The binder covered a patch of a nuclear transport factor 2 family protein from Alphaproteobacteria where a short loop ran into an exposed strand, with a helix lying alongside. The strand offered backbone groups for hydrogen bonding, and the surface around it mixed tyrosines and isoleucines with arginines and glutamates.

Target sequence: MTGAPDEVAVRSLMKRYFDGLYHSDSTVLRSVFHDDLTYVNGTIGTYEHMGLEAYMTRIDARTPPATRGDPREEVIERVVFKGDQIGLVEARMTMMGRNYQDLLTLINTEDGWRVLTKVFSIVERKE

Starting antibody Fv: VH: EVQLVQSGAEVKKPGSSVKVSCKASGGSTLLHELSWVRQAPGQGLEWMGGIDLIFDITNYAQKFQGRVTITADESTSTAYMELSSLRSEDTAVYYCARDQVYRNNPYVASWGQGTLVTVSS VL: NFMLTQPHSVSESPGKTVTISCTRSSGSIGSNYVYWYQQRPGSAPTTVIYRNDKRPSGVPDRFSGSIDSSSNSASLTISGLKTEDEADYYCQSYDSSLKALVFGGGTKLTVL

In silico complex, binder last:
């Protein structure tokens, strides 16, 4: 059951993830995230966590990076499947002048693949 | 270790505006959350407002709503606080403060050196 | 919407112990962490207690913090008082509904 269709679906999910963040589009992001999302900022010196509704409220309050034309760089570094129901994505992105390293866990639902956990850190850009 | 270096002291007339800068330096360019806190002569610390730089969200104390604007320039690692319609009671030392968050509780991790703003006719 | 109330001033002799209170006006003191800052004249504040009862590196163990839910207050206790402890002390917490830092009014400690 894990094969090319699942990888295509997850890469499509990740495209919506990146686009949703860049446009601060909570409607798109709700199609990416599981209702039971756990968001964790693990950046050094900080520890913050929230659920989907709190995260989407902050997304809705944000001026979209797209309206400023902020540069974006987005890389899917690794996609790992454990059977046909769970997976992992390692990603990085540059957004609003910050470099994010993402660890995303995935679950396959009746409505398709969803991101269940987002654990990330912000790192300094290496020049 | 993050160092916060603020712009120098200012003398202003009532009704004018002041803009204080706060530059993060000392080997770190990451500003996550930042607050502005003032202290009038002989008085306590008063939170004015802050900015969450991950979500680009500002929050202001009700007392300053409409008179204070907090901004940041990520390319220079510099934050700004502008206070308009100055009055004599705005005479104070203005601190920028780098906030950190632990379990959704922000606190001040680092303080700038302070900027004295004197409002007199 | 809550306030943190501290005594305006306290004084005590060198070698003795002083306790500075910080009383929360509404809601539970335990709902949010309490932090304590020391400010010497002409200087920016520095942290002496974080997350209710923890000391940063470099802060002497004669400084301690505690929470008392029955009086809805936090306390900073300084034992073995030294003249260098003479400063203003502020407690700080967070109002989640206003998304605002809340400072106590400050306590001037005099070491006589």
């Amino acid at each position: 059951m894990t094969g090319a269709p699942d990888e295509v679906a997850v890469r499509s999910l990740m495209k919506r993830y990146f686009d949703g963040l860049y446009h601060s589009d909570s409607t798109v992001l709700r199609s990416v995230f599981h209702d039971d999302l756990t968001y964790v900022n693990g950046t050094i010196g900080t520890y913050e966590h929230m659920g989907l509704e709190a995260y989407m409220t902050r997304i809705d309050a944000r001026t979209p990076p797209a309206t400023r034309g902020d540069p974006r760089e987005e890389v899917i570094e690794r996609v790992v499947f454990k059977g046909d129901q769970i997976g992992l994505v390692e990603a990085r992105m540059t957004m609003m002048g910050r470099n994010y390293q993402d660890l995303l866990t995935l679950i396959n639902t009746e409505d398709g693949w969803r991101v269940l956990t987002k654990v990330f850190s912000i790192v300094e850009r290496k020049e | 270790e993050v160092q916060l270096v603020q712009s120098g002291a200012e003398v202003k007339k009532p009704g004018s505006s002041v803009k204080v800068s706060c530059k993060a330096s000392g080997g770190s360019t990451l500003l996550h959350e930042l607050s502005w806190v003032r202290q009038a002569p002989g008085q306590g610390l008063e939170w004015m407002g802050g900015i969450d730089l991950i979500f680009d969200i500002t929050n202001y104390a009700q007392k300053f709503q409409g008179r204070v604007t907090i901004t940041a320039d990520e390319s220079t690692s510099t934050a700004y606080m502008e206070l308009s319609s100055l009055r004599s009671e705005d005479t104070a030392v203005y601190y920028c403060a780098r906030d950190q968050v632990y379990r959704n509780n922000p606190y001040v991790a680092s303080w700038g050196q302070g900027t004295l703003v004197t409002v007199s006719s | 919407n809550f306030m943190l109330t501290q005594p305006h001033s306290v004084s005590e002799s060198p070698g003795k112990t002083v306790t500075i209170s910080c009383t929360r006006s509404s809601g539970s003191i335990g709902s949010n962490y309490v932090y304590w800052y020391q400010q010497r004249p002409g200087s920016a504040p520095t942290t002496v207690i974080y997350r209710n009862d923890k000391r940063p590196s470099g802060v002497p163990d004669r400084f301690s913090g505690s929470i008392d839910s029955s009086s809805n207050s936090a306390s900073l206790t300084i034992s073995g008082l030294k003249t260098e402890d003479e400063a203003d002390y502020y407690c700080q917490s967070y109002d989640s509904s206003l998304k605002a830092l809340v400072f106590g009014g400050g306590t001037k400690l005099t070491v006589l």

Nothing here was measured; the structures and outcomes were all predicted. Numbering ran sequentially along each chain.

At the start, the heavy chain made the contacts. Its CDR-H1 lay against target Thr43, Arg98 and Glu124. In CDR-H2, Phe55 nestled among target Tyr39, Tyr55 and Arg58, while CDR-H3 followed the target's loop and strand from Gly45 to His49. Each step was made on, and compared with, the best design so far, called the template.

The first step was heavy Q100L, and honestly, the prediction looked like a wash. Heavy Gln100 had rested on target Gly45 and hydrogen bonded to its backbone. Leucine kept the packing without the bond, suggesting that the bond was worth little. The template stayed as it was.

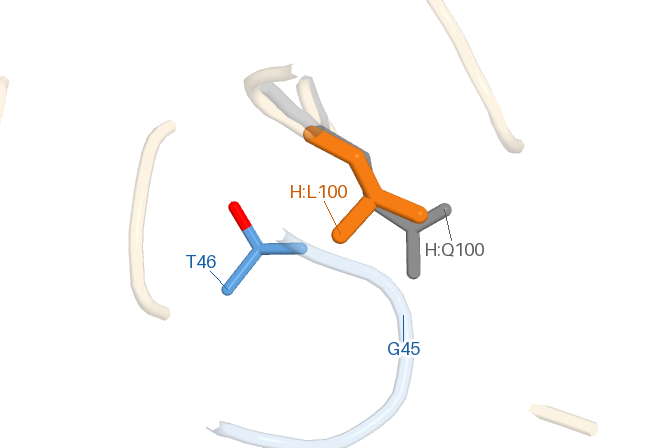
Heavy Q100L beside target Gly45 and Thr46, with the old side chain gray, the new one orange and target residues blue. In every panel, a dashed line is a polar contact in that particular model; the text counts only contacts that most of the models share.

With heavy N104V in place, the binder's predicted hold loosened. Heavy Asn104 had hydrogen bonded to the backbone of target His49, which a valine side chain cannot do. The variant could not be placed reliably, so that explanation remained an inference, and the swap was dropped.

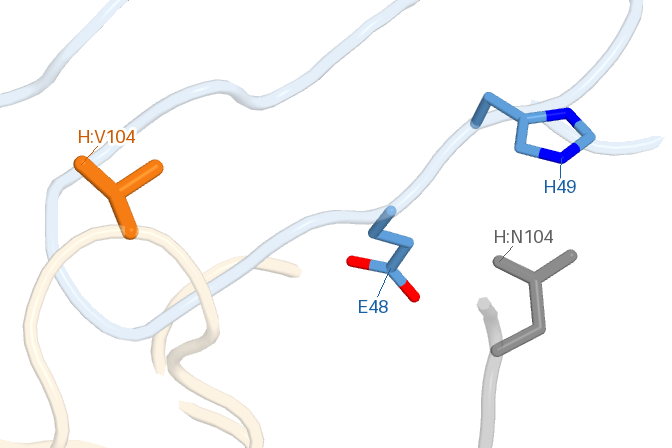
Heavy N104V laid onto the template's pose, near target Glu48 and His49.

On swapping in heavy Y102P, computed affinity decreased. Heavy Tyr102 had only grazed target Tyr47, and the variant had no dependable pose, so contacts explained little. Proline may have distorted the CDR-H3 backbone where it paired with the target's strand.

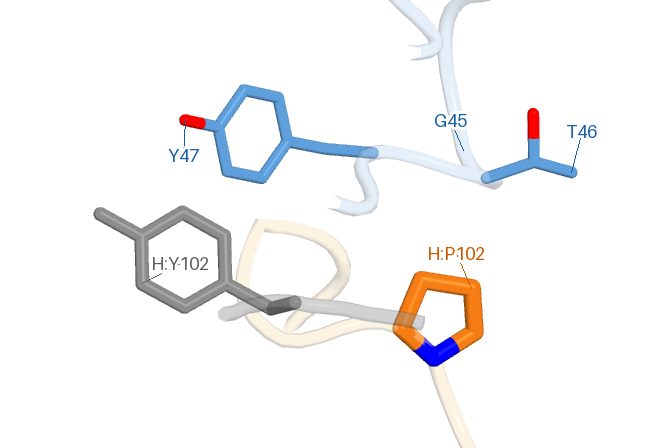
Heavy Y102P with target Gly45, Thr46 and Tyr47.

The modelled interaction between the target and the heavy D56P variant suffered. Heavy Asp56 had formed a salt bridge with target Arg68, and no convincing arrangement emerged with proline there. Either the lost charge or a constrained CDR-H2 backbone could have been responsible.

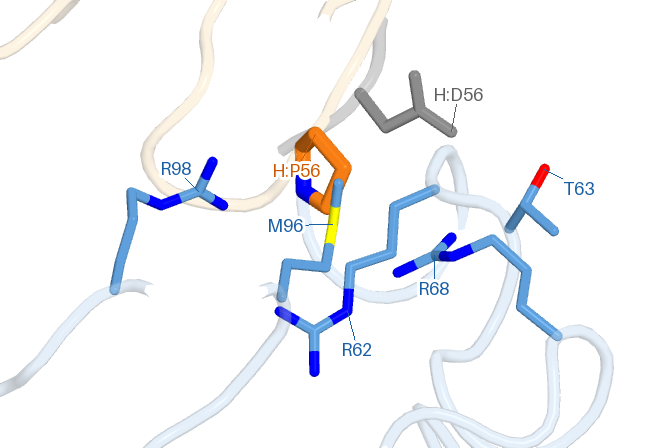
Heavy D56P with target Arg62, Arg68, Met96 and Arg98.

The heavy N104S mutant looked much like the template in predicted binding. Serine traded the bond to the backbone of target His49 for one to target Glu48, and heavy Gln100 lost its bond to target Gly45. Set beside valine, this suggested that the position preferred a small side chain able to hydrogen bond. The starting design remained the template.

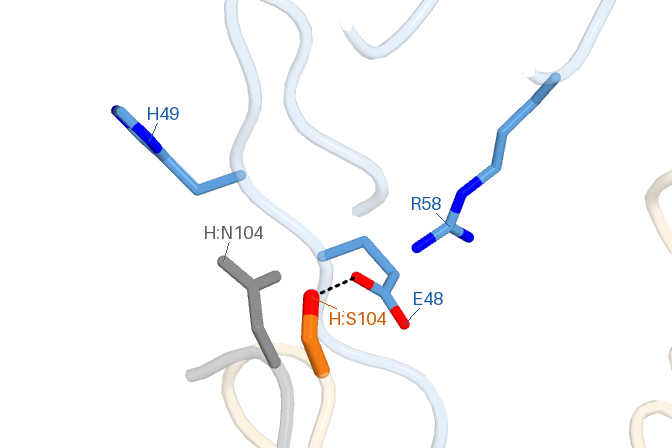
Heavy N104S with target Glu48, His49 and Arg58.

Once heavy L30N + Q100F was present, the predicted hold on the target tightened. Heavy Phe100 spread across target Gly45, Thr46 and Tyr47, where glutamine had engaged only the glycine. Heavy Leu30 had leaned on target Glu124, whereas asparagine merely brushed it, along with target Thr43 and Ile44.

The pose also shifted. Heavy Glu33 gained a salt bridge to target Arg58, heavy Phe55 reached target Ile59, and heavy Asp52 came near the like charge of target Glu48. Heavy Thr29 lost its bond to target Glu124, and heavy Arg103 let go of target Tyr47. A flat ring plausibly suited the exposed backbone around a glycine, but this step could not divide the credit between the swaps. Both entered the template.

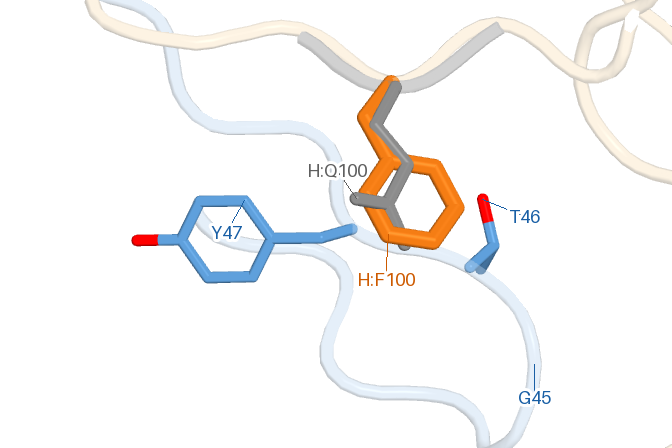
Heavy Q100F with target Gly45, Thr46 and Tyr47, the old binder laid onto the new pose.

With heavy E33I, expected affinity increased. Heavy Glu33 had paired with target Arg58, but at the price of sitting close to target Glu48. Isoleucine packed against that glutamate instead, so relief from repulsion probably outweighed the lost salt bridge. Nearby, heavy Thr29 and Leu31 settled onto target Ile122, the leucine also onto target Arg98, while heavy His32 left target Thr43 and Thr46, and heavy Phe55 left target Ile59. The swap was carried forward.

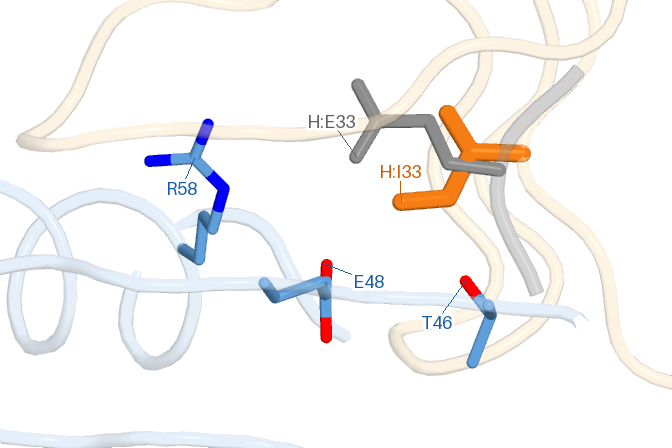
Heavy E33I with target Thr46, Glu48 and Arg58.

For the heavy V101H variant, the modelled interaction suffered badly. Heavy Val101 had made backbone hydrogen bonds with target Tyr47 and His49, its side chain lying against target Glu48. Histidine gave no trustworthy pose. Valine favors an extended backbone, and a larger, polar ring may have upset that pairing.

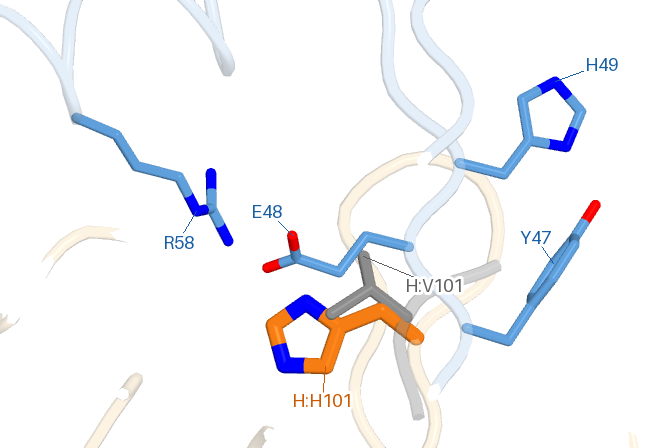
Heavy V101H laid onto the template's pose, with target Tyr47, Glu48, His49 and Arg58.

Frankly, the heavy F100Y + Y102S mutant looked like a major setback in the prediction. It added a hydroxyl to the ring covering target Gly45 to Tyr47 and removed a ring that had only skimmed target Tyr47 and His49. The resulting pose was uncertain, and neither swap could be blamed alone.

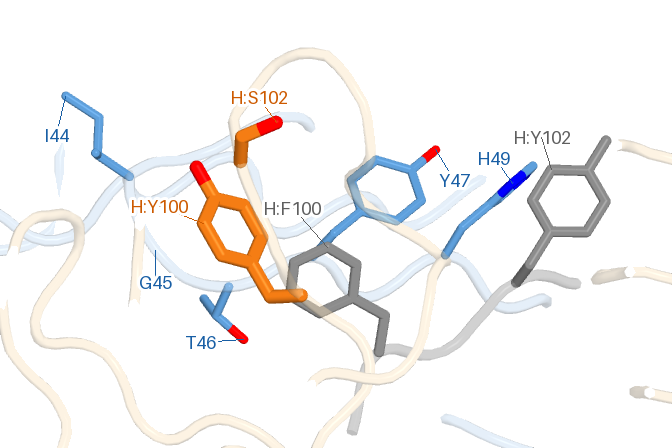
Heavy F100Y + Y102S laid onto the template's pose, with target Ile44 to Tyr47 and His49.

Given heavy L53V, the binder's computed grip loosened. The backbone hydrogen bond from this position to target Arg98 survived. Elsewhere, heavy His32 gained target Thr46, but heavy Val2, Thr29 and Leu31 lost their packing on target Gly45, Ile122 and Arg98, respectively. The shorter side chain may have changed how the neighboring loop sat.

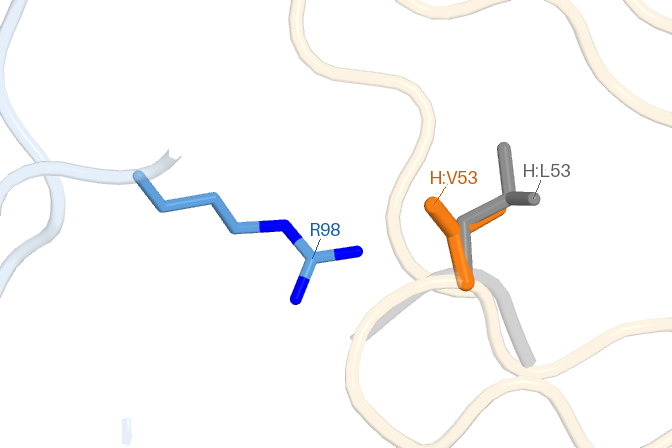
Heavy L53V beside target Arg98.

In the case of heavy Y102F, predicted affinity fell sharply. Only a hydroxyl was removed, from a residue in glancing contact with target Tyr47 and His49, yet the binder no longer had a well-defined pose. The contacts did not explain this, though the hydroxyl might have helped to shape CDR-H3.

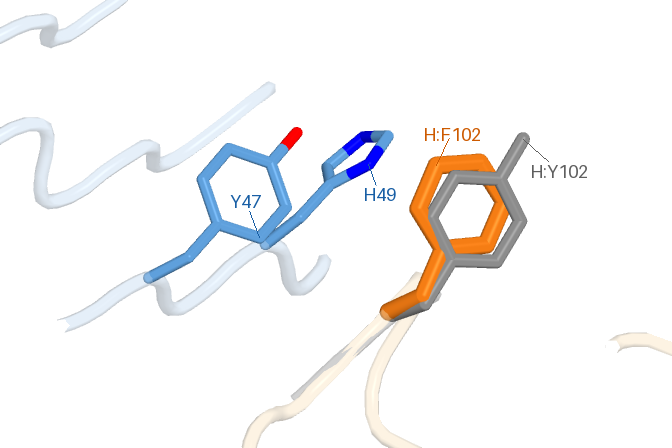
Heavy Y102F laid onto the template's pose, near target Tyr47 and His49.

The computed interaction between the target and the heavy F100S variant weakened greatly. Where phenylalanine had covered target Gly45, Thr46 and Tyr47, serine scarcely reached the tyrosine. Heavy Leu31 also lost its packing on target Arg98 and Ile122, and new contacts from heavy His32 and Ile33 did not compensate. This single swap supported the idea that the ring mattered in its own right.

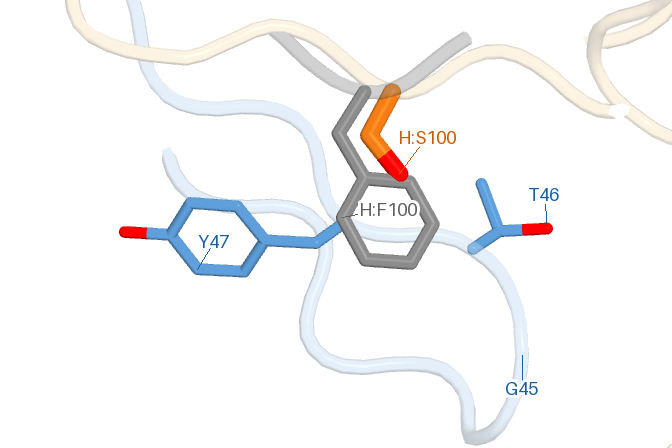
Heavy F100S with target Gly45, Thr46 and Tyr47.

The heavy F55W mutant looked like a move backward in predicted binding. Tryptophan kept the contacts with target Tyr39, Tyr55 and Arg58 and added target Ile59 and Arg62. However, the pose shifted and CDR-H1 traded contacts, with heavy Ser28 leaving target Ile44 and bonding to target Glu124, and heavy His32 replacing Thr29 on target Ile122. The larger ring apparently fitted only by moving the rest of the binder.

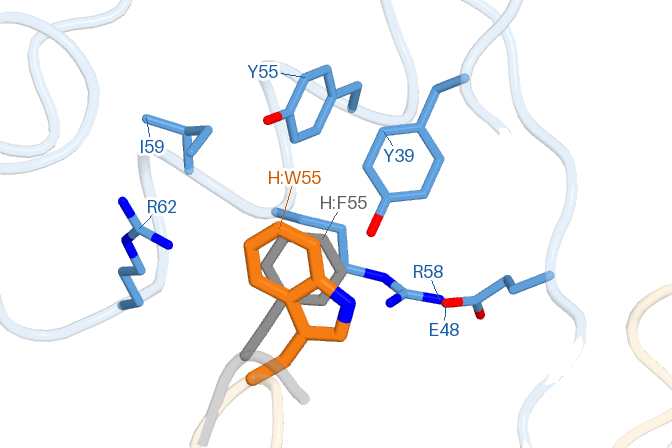
Heavy F55W among target Tyr39, Tyr55, Arg58, Ile59 and Arg62.

With heavy D56V + R103T present, the modelled hold loosened drastically. In this template, heavy Asp56 had a salt bridge to target Arg98, and heavy Arg103 paired its backbone with that of target His49. The variant could not be positioned with confidence, and the share of each swap stayed unknown.

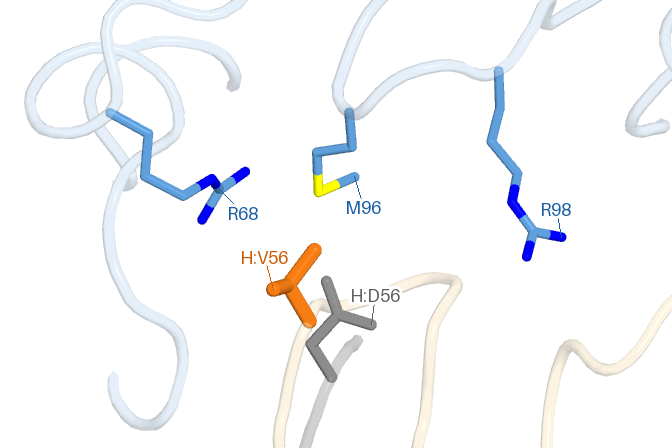
Heavy D56V with target Arg68, Met96 and Arg98.

After heavy R103S alone, expected affinity decreased. Serine preserved the backbone bond to target His49, but contacts moved elsewhere: heavy His32 and Ile33 gained packing, while heavy Val2, Thr29 and Leu31 lost some. The arginine side chain thus seemed to contribute something that its direct contact did not reveal.

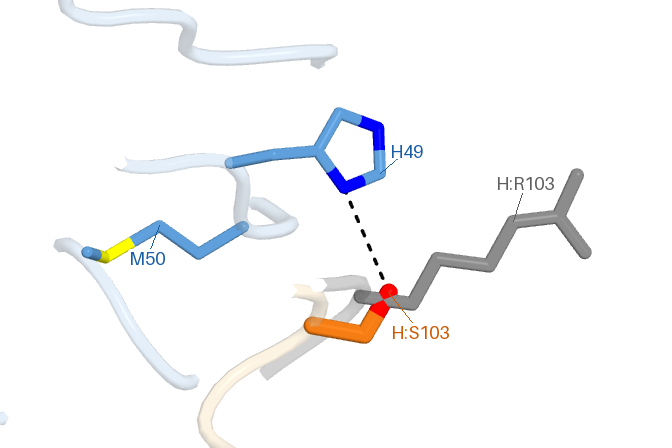
Heavy R103S beside target His49 and Met50.

The predicted interaction between the target and the heavy D99I variant benefited. Heavy Asp99 had hardly met target Thr46, and isoleucine made no lasting target contact, so the effect was probably indirect, perhaps through repacking at the base of CDR-H3. Heavy Asn30 now lay against target Thr43 and bonded to the backbone of target Ile44, and heavy His32 bonded to target Asn41. Heavy Val2, Thr29 and Leu31 lost the same packing as in the L53V and R103S variants, so those losses alone were a poor explanation for either decline. This variant became the template.

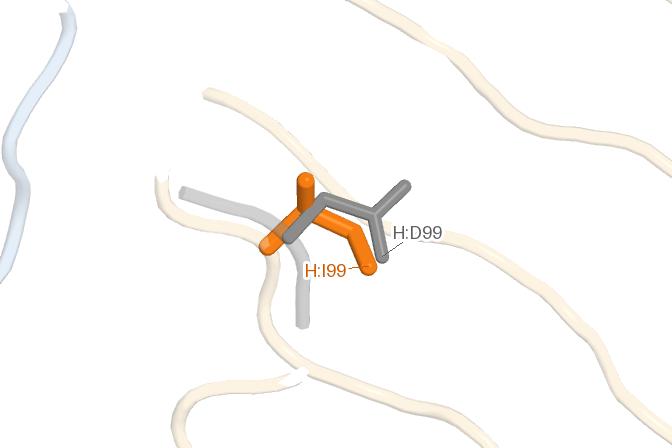
Heavy D99I, with no target residue close enough to be drawn.

The best design overall carried heavy L30N + E33I + D99I + Q100F and an unchanged light chain. It was predicted to bind far better than the start, with a confidently modelled interface.

Its sequence: VH: EVQLVQSGAEVKKPGSSVKVSCKASGGSTNLHILSWVRQAPGQGLEWMGGIDLIFDITNYAQKFQGRVTITADESTSTAYMELSSLRSEDTAVYYCARIFVYRNNPYVASWGQGTLVTVSS VL: NFMLTQPHSVSESPGKTVTISCTRSSGSIGSNYVYWYQQRPGSAPTTVIYRNDKRPSGVPDRFSGSIDSSSNSASLTISGLKTEDEADYYCQSYDSSLKALVFGGGTKLTVL

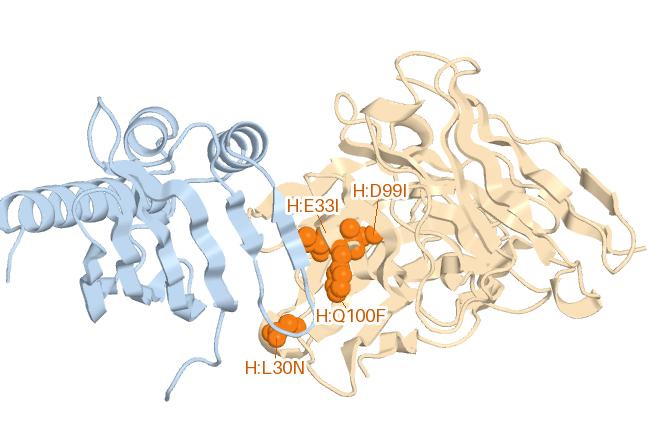
The whole final complex, with the target pale blue, the binder pale orange and the side chains that differ from the start as orange spheres.

Taken together, the predictions favored a binder whose CDR-H3 paired backbone to backbone with the target's strand at Tyr47 and His49, through heavy Val101, Arg103 and Asn104. They favored phenylalanine at heavy 100 over target Gly45 to Tyr47, valine at heavy 101, tyrosine with its hydroxyl at heavy 102, arginine at heavy 103, and a small polar residue at heavy 104. On the helix side, heavy Phe55 and Ile57 supplied the packing, with heavy Leu53 and Asp56 best left alone. Isoleucine was preferred to an acid both at heavy 33, facing target Glu48, and at heavy 99, away from direct contact. Heavy Asn30 and His32 supplied hydrogen bonds around the target's loop, although the asparagine was never tested alone. The changes to avoid were proline at heavy 56 or 102, extra bulk at heavy 55 or 101, valine at heavy 53 or 104, and trimming heavy 100, 102 or 103, even where the side chain seemed to touch very little.